User: The target is SprT-like domain-containing protein, from Archaea; the sequence shown may be one domain of it.
Target sequence: MKMTTKIDIENIKSKVIDLTKVDSIKILTKKIRAIAYYDWEKDLIVINEDIFKNVSEDCLTYIIVHEVIHKLTNTKGHGAKFLNKLLSIYSMDEITKYETEIYSAIQKSNLRTKLL
Starting binder design: SEAEQIALIKKLADAIDKWPDNGQNKEDKKEVLKFVKEVKKEKFSKKALKYLIIALKQVKLFAPDSLEEVKEIAEEVLKAVKKYN

Computed backbone of the complex, before any changes:
Amino acid sequence: MKMTTKIDIENIKSKVIDLTKVDSIKILTKKIRAIAYYDWEKDLIVINEDIFKNVSEDCLTYIIVHEVIHKLTNTKGHGAKFLNKLLSIYSMDEITKYETEIYSAIQKSNLRTKLL
Amino acid sequence: SEAEQIALIKKLADAIDKWPDNGQNKEDKKEVLKFVKEVKKEKFSKKALKYLIIALKQVKLFAPDSLEEVKEIAEEVLKAVKKYN
């Protein structure tokens, strides 16, 4: 069922739903200048396509959960309401691990291009 | 020392006050200043510092490119707090 070397989007959606208790999520990948964002008008999570390709499945789950938390807490920022929810799902060590993986993916891509 | 902590709180608040008051960063500016106040109130407790550090990491990592000034200031504040802790 699960493809371990390729991103299994349905497995990721299932993990996100399990972690956050949302009914469903809509995900789009495309070329954007951020890691990801939540589109409030379309109720849609948009993920940078280069990040999507260059992070682990667990890291991608983390990125999507981050955006779902904005929806769940009705927050655009990263204050106590957001952070309390995030920390209820992920430990400090997990957050640090995924942060490191995301920075590595940024270096492998042209997400924040200063011309080479 | 207590004097060093007071100076650090002023330095942190001054740095965050430089954040633009536009768009998405307005909310984070308000919330991060609250965490700085909490660090002062809690006398630099590990819990208060933890929340400030995590908030700054989230802002630095997830803010859009159009908020590069916010990311640069967040990095400056993180360095100051990390050096203390």
């Amino acid at each position: 069922m699960k493809m371990t070397t390729k991103i299994d989007i349905e497995n990721i959606k299932s993990k996100v739903i399990d972690l956050t208790k949302v009914d469903s999520i809509k995900i789009l990948t495309k070329k954007i200048r951020a890691i990801a964002y939540y589109d409030w008008e379309k109720d849609l999570i948009v993920i940078n396509e280069d990040i999507f390709k260059n992070v682990s499945e667990d890291c991608l789950t983390y990125i999507i959960v981050h955006e779902v938390i904005h929806k769940l807490t009705n927050t655009k920022g990263h204050g106590a309401k957001f952070l309390n929810k995030l920390l209820s799902i992920y430990s400090m060590d997990e957050i640090t691990k995924y942060e490191t993986e995301i920075y590595s993916a940024i270096q492998k891509s042209n997400l924040r291009t200063k011309l080479l | 020392s207590e004097a060093e902590q007071i100076a650090l709180i002023k330095k942190l608040a001054d740095a965050i006050d430089k954040w633009p008051d536009n768009g998405q960063n307005k909310e984070d500016k308000k919330e991060v200043l609250k965490f700085v106040k909490e660090v002062k109130k809690e006398k630099f407790s590990k819990k208060a510092l933890k929340y400030l550090i995590i908030a700054l990491k989230q802002v630095k990592l997830f803010a859009p490119d159009s908020l590069e000034e916010v990311k640069e200031i967040a990095e400056e504040v993180l360095k100051a707090v990390k050096k203390y802790n």
Every structure and every outcome discussed here is computed by a model; none has been measured in an experiment. Take Lys57Leu and Phe62Asn together, both on the binder's helix 3. How does that variant compare with the starting design?

Model: It is a much poorer predicted binder. In the starting design, Lys57 packs against the target's Glu99 and forms a salt bridge with it, while Phe62 rests on the target's Ile35, Tyr62 and His66. The variant has no reliably predicted pose, so its new contacts can't be read. A likely reason is chemical mismatch: leucine can't pair with Glu99's charge, and asparagine is smaller and more polar than phenylalanine. The two effects can't be separated, and the starting design remains the best design so far.

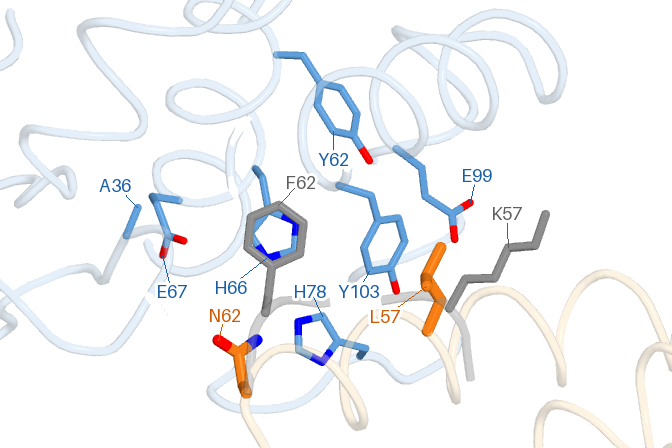
Close-up of Lys57Leu and Phe62Asn, laid onto the earlier design's pose, with old side chains gray, new ones orange, and the target's Ala36, Tyr62, His66, Glu67, His78, Glu99 and Tyr103 blue. These views use one predicted model apiece and draw its polar contacts as dashes; the text counts only contacts that most of the models share.

User: What about Phe35Trp on helix 2 with Glu68Tyr on helix 4?

Model: This pair is expected to hurt badly. Phe35 starts out packed on the target's Gly79, Ala80 and Leu83, whereas Glu68 has no steady target contact. Again the variant's placement is too uncertain to show what either new residue does. Tryptophan is also aromatic but bulkier, so it may not fit the space phenylalanine fills. With Glu68Tyr present too, that stays a guess. The starting design is kept.

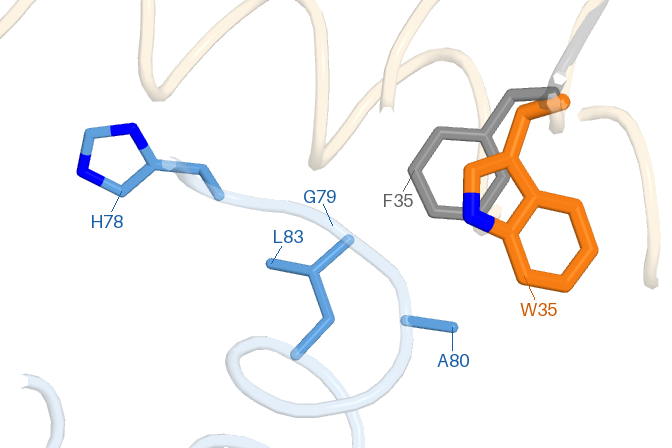
Close-up of Phe35Trp, laid onto the earlier design's pose, with the target's His78, Gly79, Ala80 and Leu83.

User: Now Lys60Glu, late in helix 3, and Ala63Ser in the loop just after it. Does the starting design still lead?

Model: It does: the variant comes out behind in the prediction, by a plain margin rather than a large one. Lys60 packs on the target's Tyr103; Glu60 hydrogen-bonds to that same tyrosine. Position 63 has no steady contact before or after. Elsewhere, Gln58 gains a hydrogen bond to the target's Glu99, but Lys57 loses its salt bridge there, Glu27 loses Gly77, and Leu61 loses Ile102. Those losses may outweigh the new hydrogen bonds.

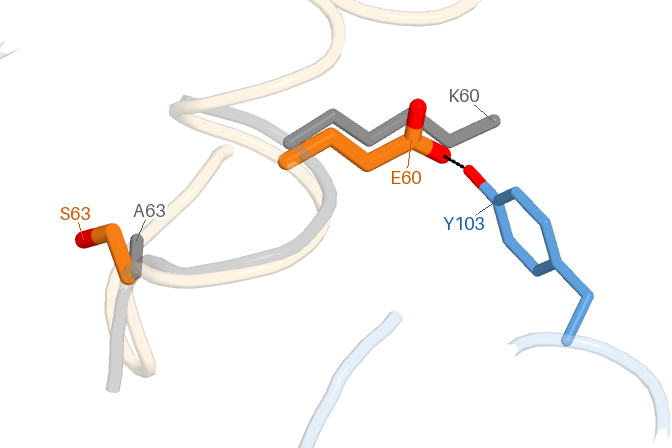
Close-up of Lys60Glu and Ala63Ser with the target's Tyr103.

User: Next, Lys26Glu on helix 2 and Lys71Arg on helix 4. Neither lysine has a steady target contact. What does the prediction say?

Model: The variant is a better predicted binder, and it becomes the best design so far. Glu26 still makes no steady contact, but Arg71 now packs on the target's Arg112, and the backbone of Leu61 gains a hydrogen bond to that residue. Two arginines side by side repel, so any benefit there more likely comes from packing than from charge. Which edit helps can't be told from the pair. Both are carried forward.

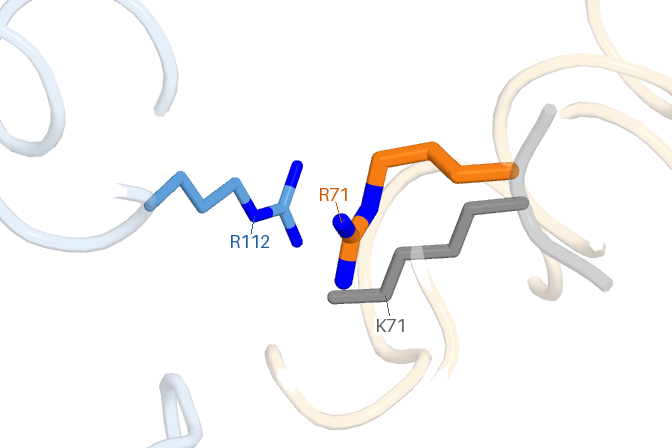
Close-up of Lys71Arg with the target's Arg112.

User: On that design, how do Lys60Leu and Leu61Phe fare, side by side on helix 3?

Model: Far behind in the prediction. Before the edits, Lys60 offers a backbone hydrogen bond to the target's Arg112. Leu61 does the same, and its side chain packs on the target's Ile35, Glu99, Ile102 and Tyr103. No dependable pose emerges for the variant, so the contacts don't say which change is at fault. The best design so far keeps Lys60 and Leu61.

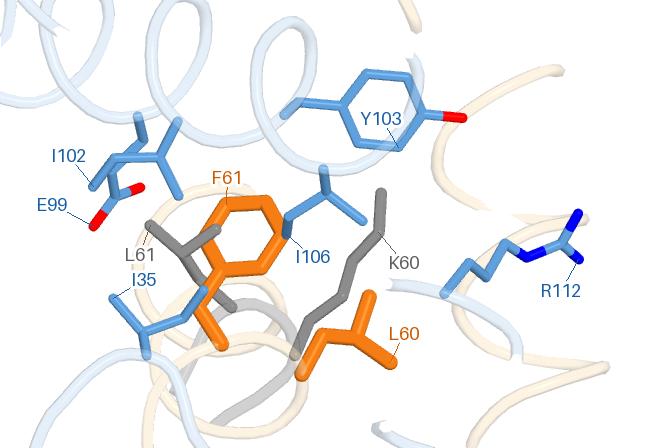
Close-up of Lys60Leu and Leu61Phe with the target's Ile35, Glu99, Ile102, Tyr103, Ile106 and Arg112.

User: Suppose Leu61Phe comes instead with Lys18Glu, on helix 1?

Model: That variant, too, is a much poorer predicted binder. Position 18 makes no steady contact with either residue. Phe61 is left with only faint contacts to the target's Ile35 and Ile106, in place of leucine's broader packing and backbone hydrogen bond. Arg71 also loses its packing on the target's Arg112, while Ile53 gains Met92. The larger phenylalanine seems poorly seated here, though Lys18Glu may contribute. Neither edit is kept.

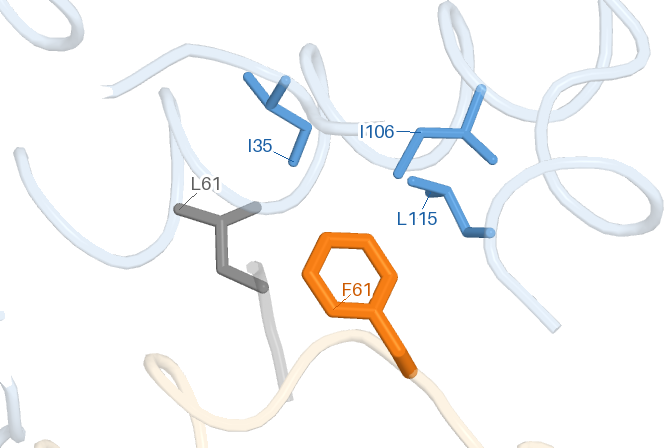
Close-up of Leu61Phe, with the old binder laid onto the new pose and the target's Ile35, Ile106 and Leu115 shown.

User: And Glu31Lys on helix 2, paired with Ala63Gly in the loop?

Model: The pair is expected to hurt, and by a lot. Glu31 packs on the target's Gly79, and Ala63 has just a slight contact with the target's Arg112. The edits reverse a charge and remove a small side chain, but the variant's pose isn't predicted with confidence. The contacts therefore leave the result unexplained, and the best design so far is unchanged.

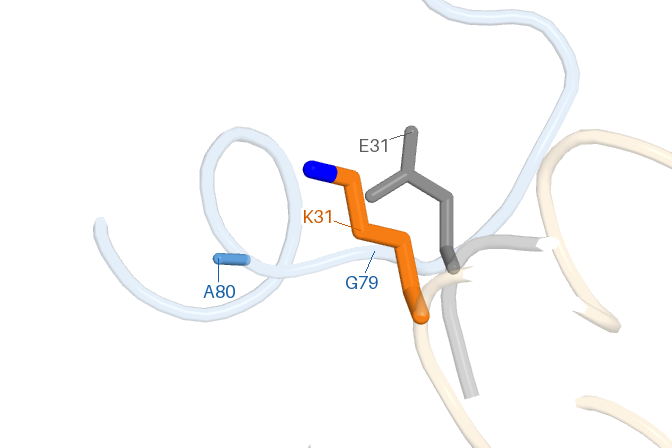
Close-up of Glu31Lys with the target's Gly79 and Ala80.

User: Try two aromatic positions on helix 3: Tyr51Leu and Phe62Arg. What happens?

Model: The variant falls far behind in the prediction. Tyr51 packs on the target's Leu83, Asn84 and Leu87 and hydrogen-bonds to Asn84; Leu51 keeps only a weak touch on Leu87. Arg62 still packs on the target's Ile35 and His66 and gains a salt bridge with Glu99, but it loses Tyr62, and Lys57 loses its own salt bridge with Glu99. One charge pair seems merely to replace another while aromatic packing is given up. Tyr51 and Phe62 both stay.

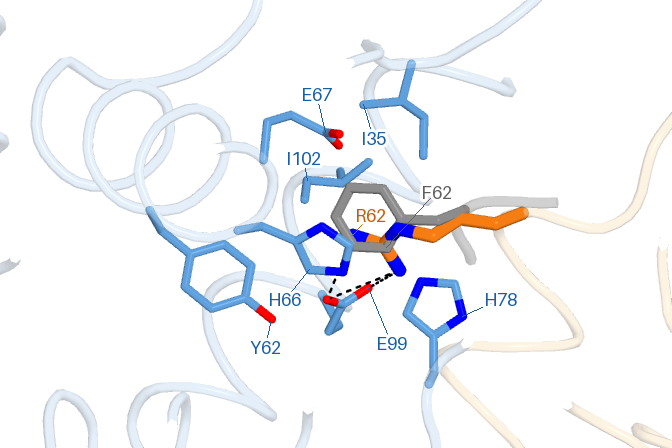
Close-up of Phe62Arg with the target's Ile35, Tyr62, His66, Glu67, His78, Glu99 and Ile102.

User: Would a smaller hydrophobic residue do at that position? Consider Phe62Val with Glu72Asp on helix 4.

Model: This one is also a much poorer predicted binder. Val62 loses the target's Ile35, Tyr62 and His66 and only grazes Leu116. Asp72 has no steady contact, where Glu72 forms a salt bridge with the target's Lys114. The binder also shifts, gaining some packing through Ile53 and Ile54 but losing Lys57's salt bridge and Asp28's contacts with Gly77 and His78's backbone. Valine is probably too small to replace phenylalanine, although Glu72Asp could share the blame. The earlier residues are retained.

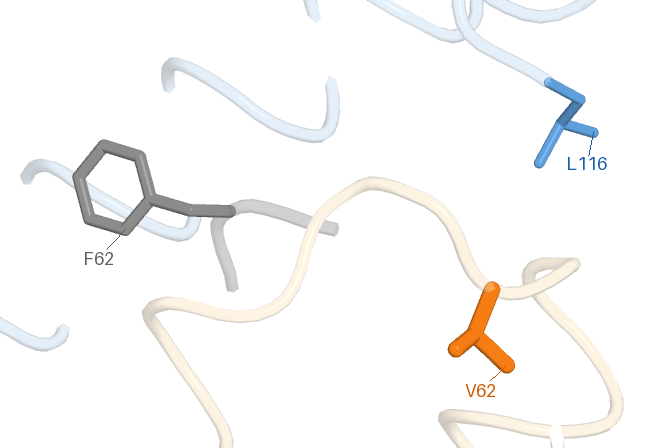
Close-up of Phe62Val, with the old binder laid onto the new pose and the target's Leu116 shown.

User: What if both positions change charge, with Tyr51Glu and Glu72Lys?

Model: Such a variant is expected to hurt severely. Glu51 has only a marginal contact with the target's Leu83, so the packing on Asn84 and Leu87 and the hydrogen bond to Asn84 are gone. Lys72 makes no steady contact, and the salt bridge to the target's Lys114 is lost. New hydrogen bonds from Gln58 to Glu99 and from Lys60 to Tyr103 don't rescue the prediction. A charged side chain suits the leucines poorly, and lysine can't pair with another lysine. The best design so far stands.

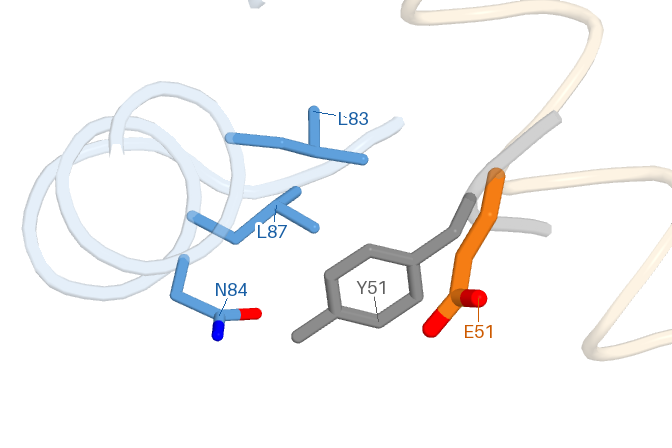
Close-up of Tyr51Glu with the target's Leu83, Asn84 and Leu87.

User: How about Asp28Pro on helix 2 together with Glu72Asn?

Model: The prediction puts it far behind. Asp28 packs on the target's Gly77 and hydrogen-bonds to both the backbone and the side chain of His78, and Glu72 again supplies the salt bridge to Lys114. The variant has no trustworthy pose. Proline is known to disrupt helices and can't replace aspartate's side-chain hydrogen bonds, which may explain much of the drop, but Glu72Asn is changed at the same time. Asp28 and Glu72 remain.

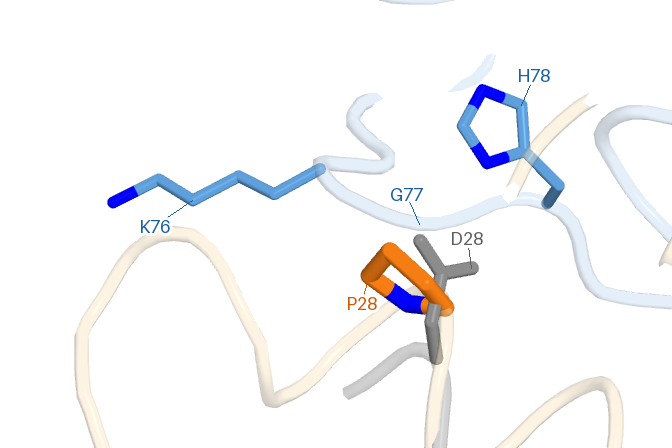
Close-up of Asp28Pro, laid onto the earlier design's pose, with the target's Lys76, Gly77 and His78.

User: Now Phe35His on helix 2 and Lys60Phe on helix 3. Does moving the aromatic bulk pay?

Model: No, it gives a much poorer predicted binder. His35 has no steady contact, so phenylalanine's packing on the target's Gly79, Ala80 and Leu83 disappears. Phe60 does pack on the target's Tyr103 and Leu116, but Lys60's backbone hydrogen bond to Arg112 goes. As the pose shifts, Tyr51 loses Leu83 and its hydrogen bond to Asn84, and Ile54 loses Leu87. Histidine's greater polarity may suit this patch less well. Neither edit is adopted.

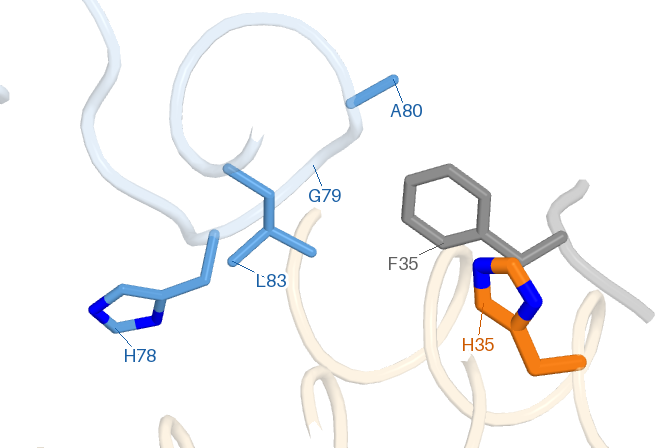
Close-up of Phe35His with the target's His78, Gly79, Ala80 and Leu83.

User: Consider Leu61Trp, with Asp65Gln in the following loop.

Model: Together they are expected to hurt strongly. Trp61 finds real contacts, packing on the target's Ile35, Ile63 and His66 and hydrogen-bonding to Glu99, but it gives up Ile102, Tyr103 and the backbone bond to Arg112. Asp65 has a salt bridge with Arg112 and a backbone-to-backbone hydrogen bond with Arg33; Gln65 only packs on Leu116. The pose moves, and Lys57 loses its salt bridge. Neutral glutamine can't replace aspartate's charge, a plausible part of the loss. Leu61 and Asp65 are kept.

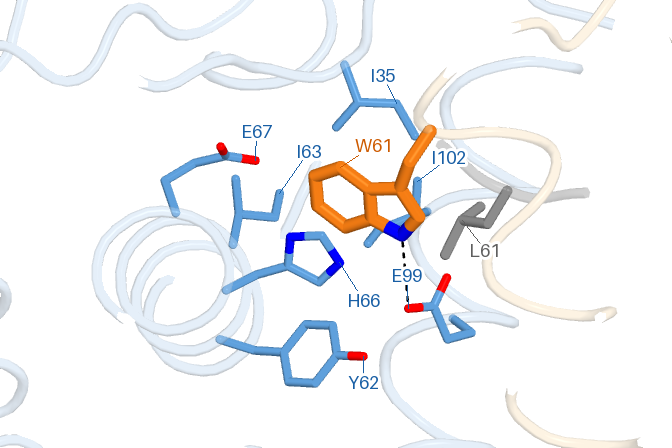
Close-up of Leu61Trp, with the old binder laid onto the new pose and the target's Ile35, Tyr62, Ile63, His66, Glu67, Glu99 and Ile102 shown.

User: Does Phe35Trp look any different beside Glu27Asp, also on helix 2?

Model: It doesn't; this variant comes out far behind as well. Asp27 has only light contacts with the target's Gly77, His78 and Gly79, and Trp35 has no steady contact at all. The shifted pose brings Glu31 onto Leu83 and Ala80's backbone and gives Lys50 a salt bridge with Asp93. Against that, Tyr51 loses Leu83 and Asn84, and Ile54 loses Leu83. Tryptophan's bulk may be hard to place here, though Glu27Asp is not ruled out. The best design so far is unaltered.

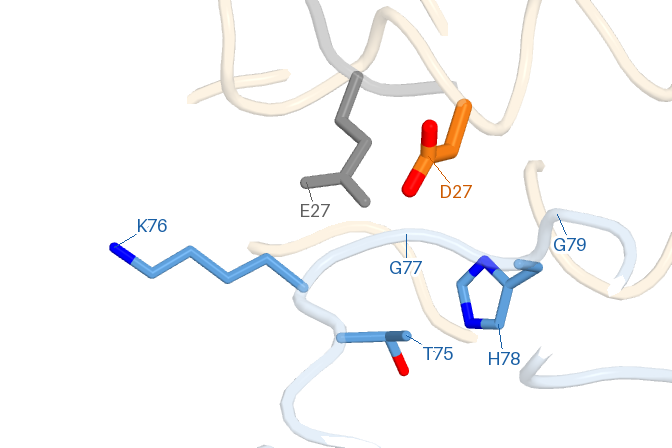
Close-up of Glu27Asp with the target's Thr75, Lys76, Gly77, His78 and Gly79.

User: And Leu61Phe once more, now with Pro20Val near the end of helix 1?

Model: This time the variant comes out ahead in the prediction and becomes the best design so far. Val20, like Pro20, has no steady contact. Phe61 packs on the target's Ile35, Tyr103 and Ile106, giving up Glu99, Ile102 and the backbone hydrogen bond. The pose shifts: Asp28 leaves Gly77 and His78, while on helix 1 Lys10 reaches Ala80 and Asn84 and Ala13 packs on Gly79. Phenylalanine seems to suit this new arrangement, but its earlier failures with other partners mean it can't take the credit alone. Both edits are carried forward.

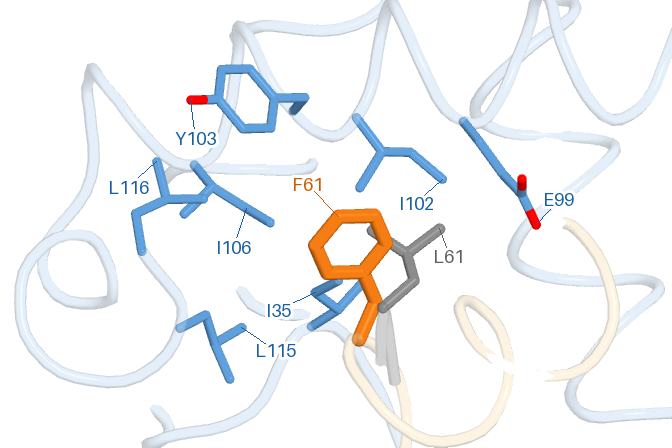
Close-up of Leu61Phe with the target's Ile35, Glu99, Ile102, Tyr103, Ile106, Leu115 and Leu116.

User: From there, what do Asp17Asn on helix 1 and Lys47Phe on helix 3 do?

Model: They make a poorer predicted binder, though not drastically so. Asn17 keeps aspartate's packing on the target's Gly77 and the hydrogen bond to its backbone. Phe47 packs on the target's Met92, just as Lys47 does, and Phe61 even gains contact with Glu99. The listed contacts don't explain the decline, so Asp17 and Lys47 stay without a firm reason.

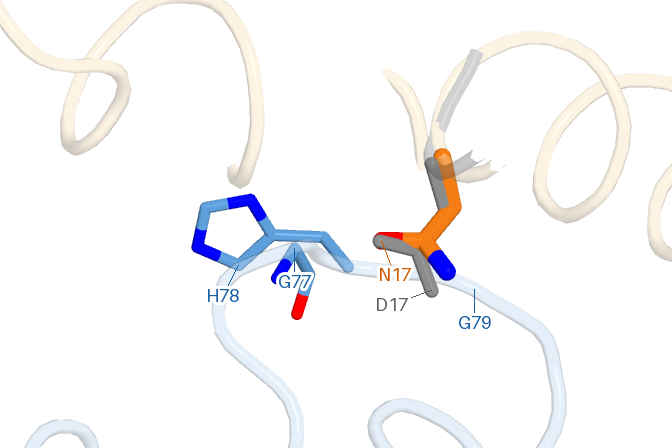
Close-up of Asp17Asn with the target's Gly77, His78 and Gly79.

User: What about Phe62Trp and Asp65Glu, which keep the aromatic ring and the negative charge?

Model: Even so, the variant is expected to hurt badly. In the best design so far, Phe62 packs on the target's Ile35, Ile63, His66 and Ile102, and Asp65 forms salt bridges with Arg33 and Lys114. The variant lacks a confident pose. Both replacements are larger, so a tight fit may be upset, but the contacts can't confirm it. Neither edit is kept.

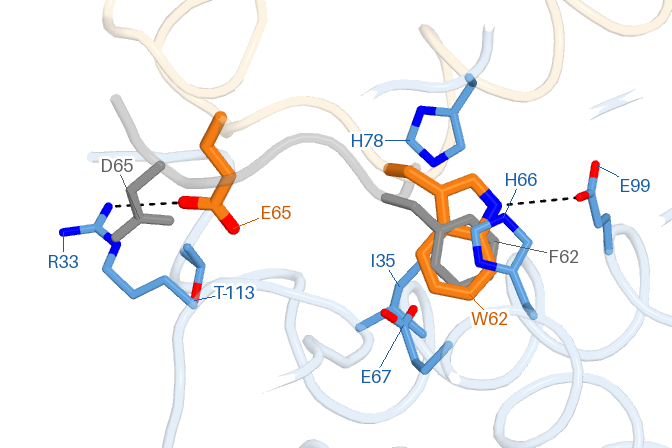
Close-up of Phe62Trp and Asp65Glu with the target's Arg33, Ile35, His66, Glu67, His78, Glu99 and Thr113.

User: Which design leads overall, and what do the predictions say this target wants from a binder?

Model: The overall best carries Pro20Val, Lys26Glu, Leu61Phe and Lys71Arg, and is a far better predicted binder than the starting design.
Final binder sequence: SEAEQIALIKKLADAIDKWVDNGQNEEDKKEVLKFVKEVKKEKFSKKALKYLIIALKQVKFFAPDSLEEVREIAEEVLKAVKKYN

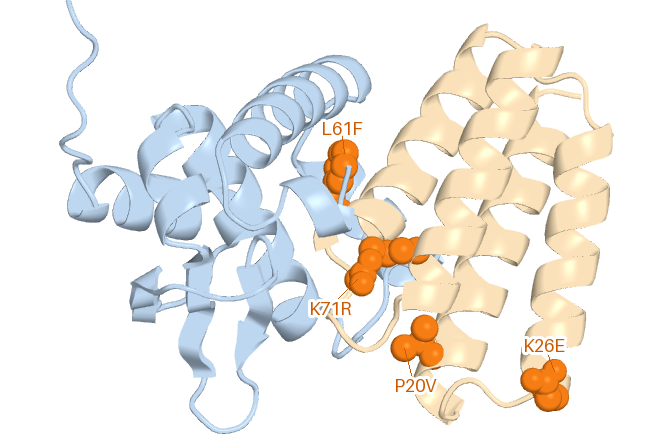
The whole final complex, with the target pale blue, the binder pale orange, and the side chains that differ from the start shown as orange spheres.

The predictions favor a helix 3 with a greasy, aromatic face. Phe62 belongs against the target's Ile35, Ile63, His66 and Ile102: asparagine, arginine, valine and tryptophan all do much worse there, though always alongside another edit. Tyr51 suits the target's Leu83, Leu87 and Met92, where leucine and glutamate fare badly in pairs. Position 61 wants a hydrophobic side chain, but phenylalanine succeeds only in the variant with Pro20Val, and tryptophan fails beside Asp65Gln.

Around that core, polar and charged residues should match their neighbors. Lys57 sits by the target's Glu99, Lys50 pairs with Asp93, and Gln58 hydrogen-bonds to Tyr62, His66 and Glu99. Asp65 pairs with Arg33 and Lys114; neither glutamine nor glutamate replaces it successfully in the pairs tried. On helix 1, Asp14 and Asp17 hydrogen-bond to the backbones of Ala80 and Gly77, while the small Ala13 packs on Gly79.

What to avoid is shrinking or charging the aromatic positions, or assuming that a bigger ring fits better. Nor does one new contact guarantee a gain, since several poorer variants form new salt bridges or hydrogen bonds while losing others. Phe35 and Asp28 on helix 2 matter with more doubt: edits there do badly in the earlier pose, yet neither residue is among the final design's contacts.